The surface this binder covers is a patch of beta strand and neighboring loops on a surface antigen domain-containing protein from Burkholderiales. It offers backbone groups for hydrogen bonding, a tyrosine and a leucine to pack against, and several positive charges. The binder is a nanobody, numbered sequentially along its chain, as is the target. Every structure and outcome here is computed, and nothing has been measured.

Target sequence: MKRFLTIMVLLGGVATSVQAQSNLRFLQNTPISKFKGADTELLTKALNQALDTGEDGTPVTWKNNDTGSSGSITPSKDPEGRSNCRKALVKNRHQKLYNATEAVFCKANDKWKLVSN

Starting nanobody: QVQLVESGGGLVQAGGSLRLACIASGRTSEIYAFAWFRQAPGKEREFVAAIIWDEDSTYYGESVKGRFTISRDNAKNTVYLQMNRLKPEDTAVYFCAATQGGSFYYDDPNSYHFWGQGTQVTVSS

At the start, the binder's CDR3 runs along the target, with F104 and Y106 pairing backbone to backbone with target Y98 and K96. Binder D107 forms a salt bridge with that lysine, while CDR1 and CDR2 add packing around target K91 and Y98. Each trial is compared with the parent, the best design so far, and only changes that improve on it are carried forward.

Trial 1 makes I52P and S103I, and the pair is expected to hurt. In CDR3, isoleucine trades the serine's hydrogen bonds to target N29 and N99 for packing against target T30, L97 and N99, which may leave polar groups unsatisfied. The CDR2 proline still touches target Y98, though it could also constrain its loop.

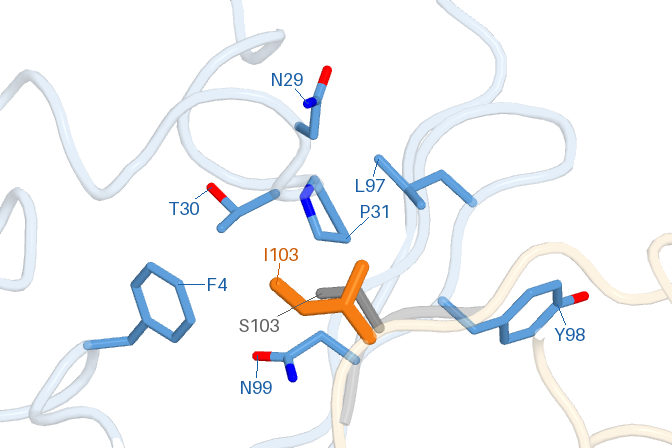
S103I near target N29, T30, L97 and N99, with the old side chain gray, the new one orange and target residues blue. The close-ups each come from a single predicted structure, whose polar contacts are dashed; the text goes by what most predictions agree on, which may be fewer bonds.

Trial 2, with I52W and F104E, is expected to hurt badly. Both original side chains rest against target Y98, and the variant cannot be placed reliably on the target. Extra bulk and a new charge plausibly make poor neighbors for that ring.

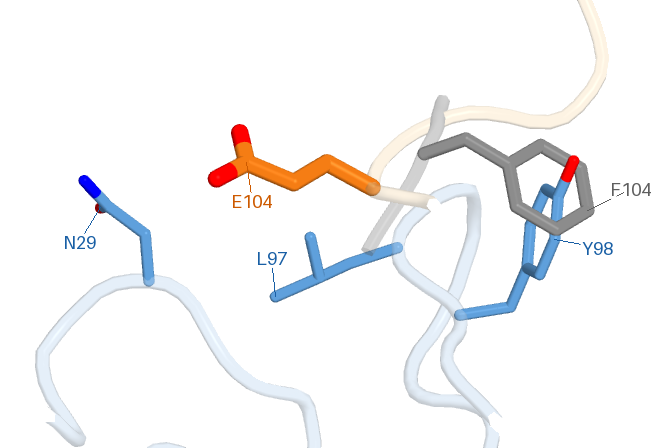
F104E beside target N29, L97 and Y98.

In trial 3, S103R and D107N together are expected to hurt severely. The parent uses these positions for hydrogen bonds to target N29 and N99 and the salt bridge to target K96. No dependable binding geometry emerges, so any explanation is tentative, but both changes make CDR3 more positive beside a basic surface.

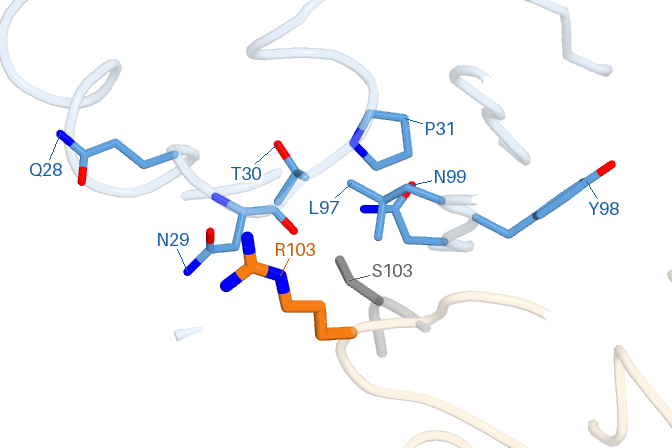
S103R laid onto the parent's pose, near target N29, T30 and N99.

Trial 4 pairs G102N with S103R and is expected to make little difference. Where glycine only grazes the target, asparagine hydrogen bonds to the backbone of target A100. Arginine keeps the bond to target N29 and reaches target L97, but loses the bond to target N99. Gains and losses may cancel, and arginine is evidently tolerable in this company.

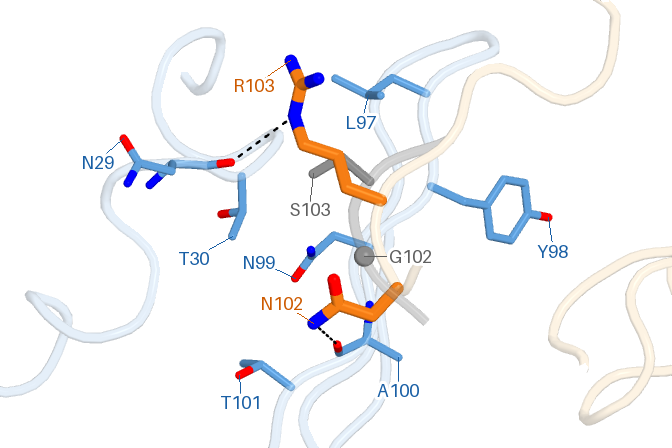
S103R and G102N among target N29, L97, N99 and A100.

The changes in trial 5, Y59W and F104L, are expected to hurt. The CDR2 tryptophan preserves a hydrogen bond to target Y98 and adds packing on target R93. Leucine keeps the backbone bond to target Y98 but no longer packs against it, suggesting that the phenylalanine ring supplies a useful fit.

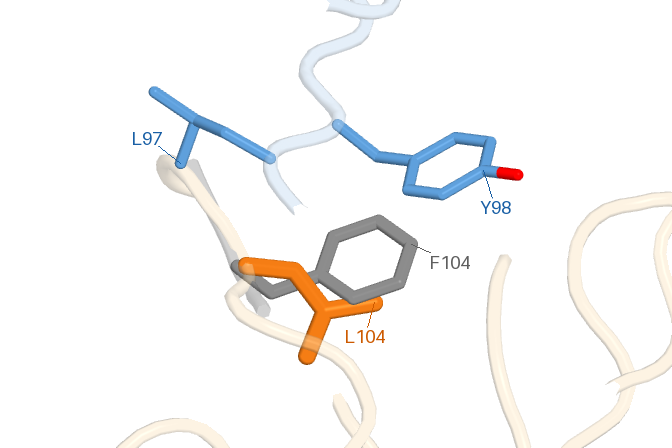
F104L next to target L97 and Y98.

Trial 6 combines Y106W with D107N, which is expected to hurt. Tryptophan reproduces the tyrosine's contacts with target K96 and Y98, whereas neutral asparagine gives up the salt bridge and hardly reaches the lysine. The lost charge pair is the likelier cause.

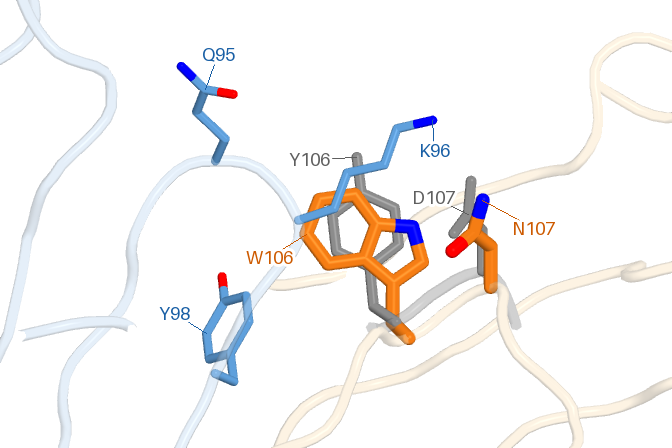
Y106W and D107N around target Q95, K96 and Y98.

Trial 7 brings G102S and S103N, and they are expected to help. Binder residue 102 now makes backbone hydrogen bonds to target N99 and A100. Asparagine at 103 retains the bonds to target N29 and N99 while adding contact with target T30. Compact polar residues seem to extend the pairing along the strand, although binder Y32 loses some packing. This variant becomes the parent.

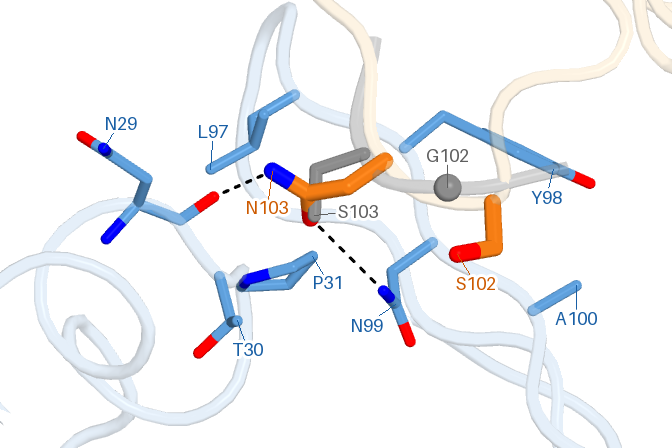
S103N and G102S with target N29, T30, N99 and A100.

In trial 8, Y105R with Y106S is expected to hurt. Arginine still lies against target K96 and L97, but brings a positive charge close to the lysine, probably repelling it. Serine preserves the backbone bond to target K96, while binder N103 loses its bond to target N29.

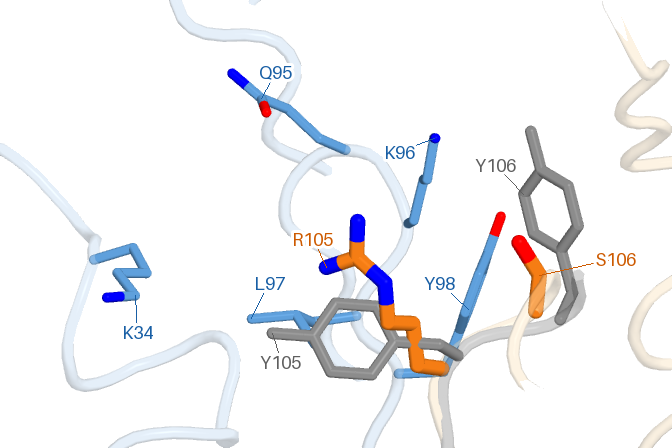
Y105R and Y106S near target K96, L97 and Y98.

Trial 9, S102T plus F104L, is expected to hurt. Threonine adds a hydrogen bond and packing at target A100, but leucine again loses the packing on target Y98. The parallel with trial 5 points toward F104L, although neither trial tests it alone.

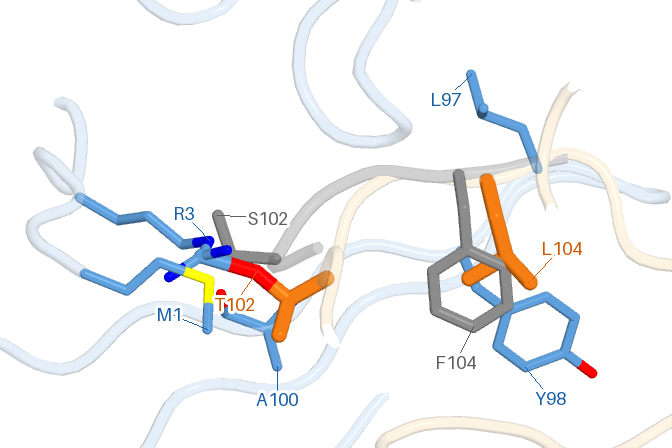
S102T and F104L beside target L97, Y98 and A100.

Trial 10 makes S102G and H113D, a combination expected to hurt. Returning to glycine removes the backbone pairing with target A100, perhaps because the loop becomes more flexible. Binder position 113, later in CDR3, has no consistent target contact with either side chain, so the contacts cannot tell us its share.

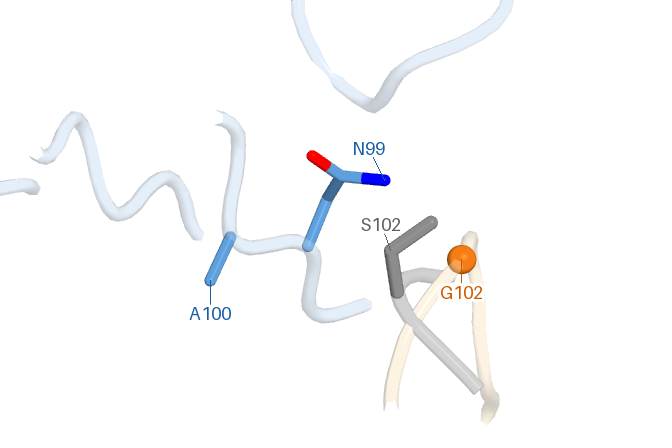
S102G alongside target N99 and A100.

Y32W and Y106F, the changes of trial 11, are expected to help. The CDR1 tryptophan sits on target A100 as the tyrosine does in the parent. Phenylalanine keeps the backbone bond to target K96 and spreads its packing to target R93 and Y98. In CDR2, binder E55 gains a salt bridge to target K91, and binder S57 and T58 gain hydrogen bonds to target R93. Removing the hydroxyl at 106 may let that arginine settle against CDR2, but either change could contribute. Both pass into the new parent.

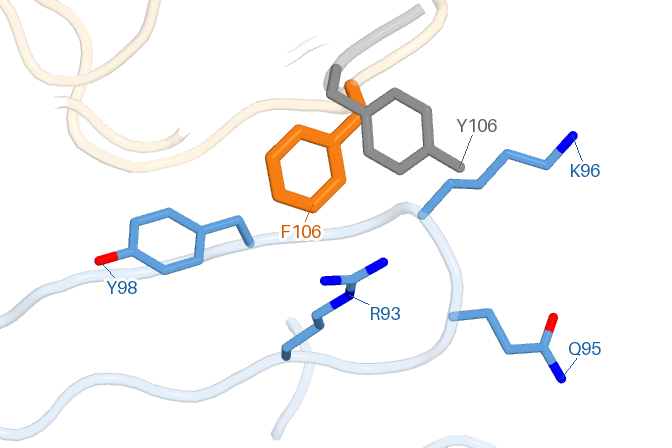
Y106F among target R93, K96 and Y98.

Trial 12 introduces T58F and F104Y and is expected to hurt greatly. Binder residue 58 loses its backbone bond to target R93, and binder S57 and F106 also let go of that arginine. Tyrosine at 104 keeps the existing contacts with target Y98, so the visible damage centers on the arginine's network.

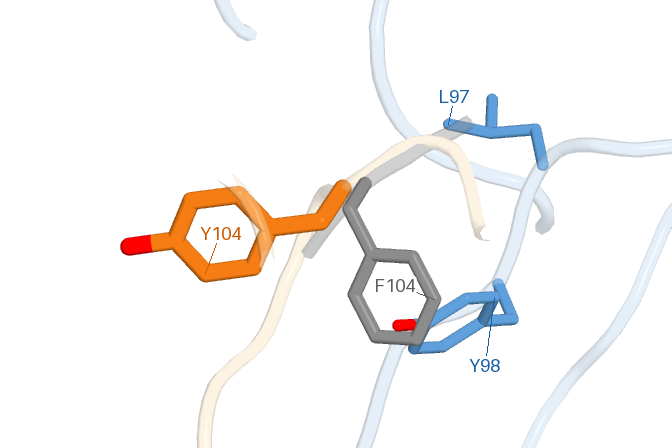
F104Y next to target L97 and Y98.

In trial 13, S102Y and Y105V are expected to hurt a great deal. Tyrosine keeps the backbone pairing with target A100 but lacks the serine's additional bond to it, and binder N103 loses its bond to target N29. Valine still touches target K96 and L97. These modest losses do not fully explain so large a drop.

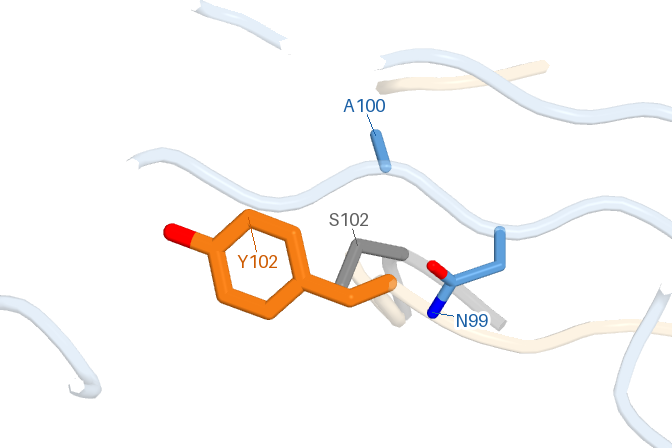
S102Y beside target N99 and A100.

Trial 14, N103L with D107Y, is expected to hurt severely. Leucine's side chain cannot hydrogen bond to target N29 or N99, and tyrosine cannot form the salt bridge to target K96. The model finds no convincing placement, plausibly because two polar anchors disappear together.

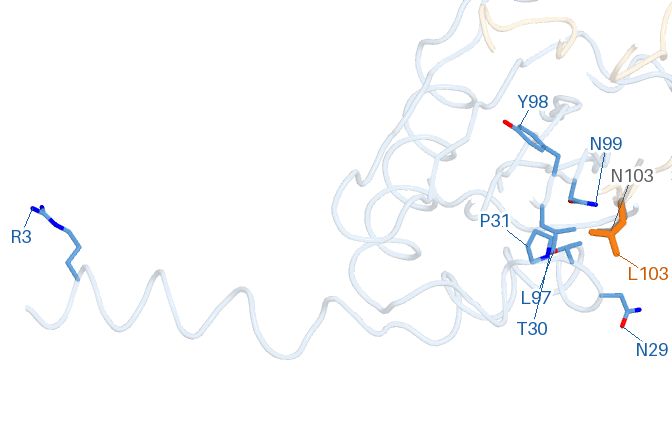
N103L near target N29, T30 and N99.

Trial 15 makes I52V and Y59Q in CDR2, and the pair is expected to help. The smaller valine still packs against target Y98. Glutamine maintains contact with target K96 and adds a hydrogen bond to target R93. A flexible amide probably suits this basic patch, though its effect is not separated from the valine's. The parent takes on both changes.

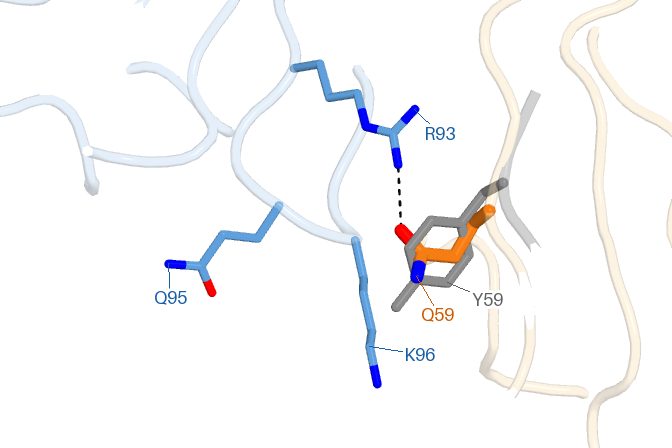
Y59Q with target R93, Q95 and K96.

G101S and F106A, in trial 16, are expected neither to help nor to hurt. Binder residue 101 makes no lasting contact in either form. Alanine keeps the backbone bond to target K96 and contact with target Y98, but sheds the other packing. The salt bridges to target K91 also vanish, perhaps offset by new contacts from binder W53 and Q59. The parent stays as it is.

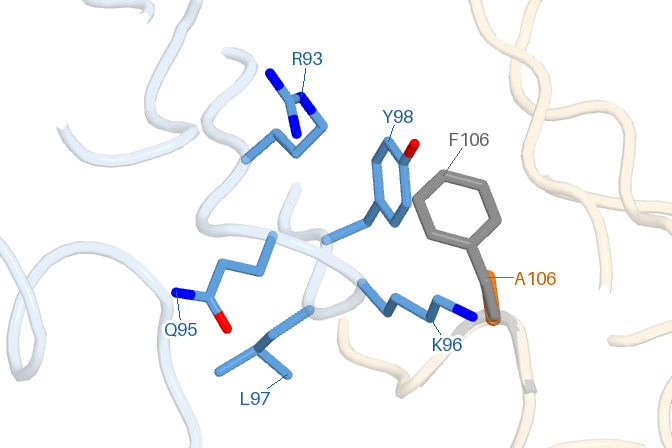
F106A among target R93, K96 and Y98.

Trial 17 joins F104Y to Y105I and is expected to hurt badly. The parent's rings cover target Y98 and L97, while the variant has no trustworthy bound arrangement. An added hydroxyl or a beta-branched neighbor might disturb this stretch, but there are no new contacts to tell us which.

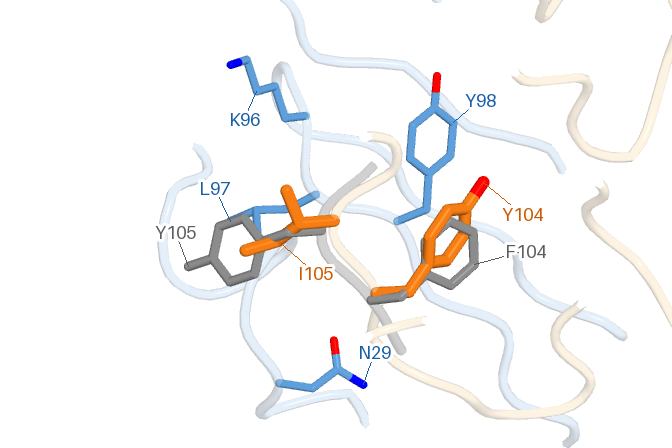
F104Y and Y105I near target K96, L97 and Y98.

The best design is therefore that of trial 15, carrying Y32W, I52V, Y59Q, G102S, S103N and Y106F. It is predicted to be a far better binder than the start, and its interface is modelled with confidence.

Final nanobody: QVQLVESGGGLVQAGGSLRLACIASGRTSEIWAFAWFRQAPGKEREFVAAIVWDEDSTQYGESVKGRFTISRDNAKNTVYLQMNRLKPEDTAVYFCAATQGSNFYFDDPNSYHFWGQGTQVTVSS

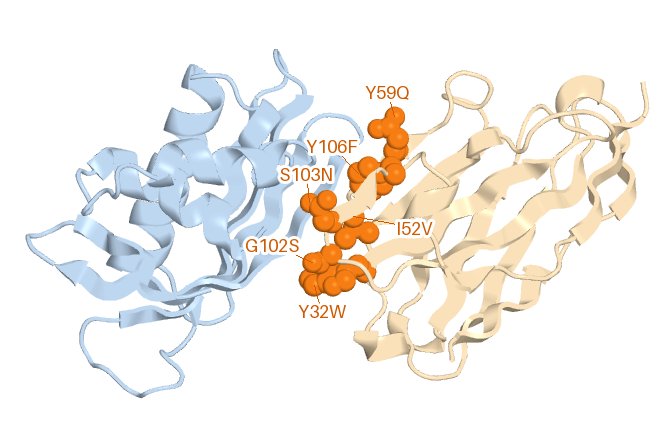
The final complex, with the target pale blue, the binder pale orange and side chains that differ from the start as orange spheres.

The predictions favor a CDR3 whose backbone at 102, 104 and 106 pairs with target A100, Y98 and K96. Because changes come in pairs, preferences at single positions remain inferences. Along this loop they are a small polar serine at 102, a hydrogen-bonding asparagine at 103, phenylalanine at 104 against target Y98, tyrosine at 105 over target L97, and aspartate at 107 opposite target K96. Phenylalanine suits 106, although alanine can be tolerated.

Around that core, the favored binder has tryptophan at 32 and a compact hydrophobic residue at 52. Its D54 and E55 face target K91, while its S57, T58 backbone and Q59 hydrogen bond to target R93. The predictions argue against replacing binder F104 or Y105, removing the charge at 107, making 103 hydrophobic, or putting a large ring at 52, 58 or 102.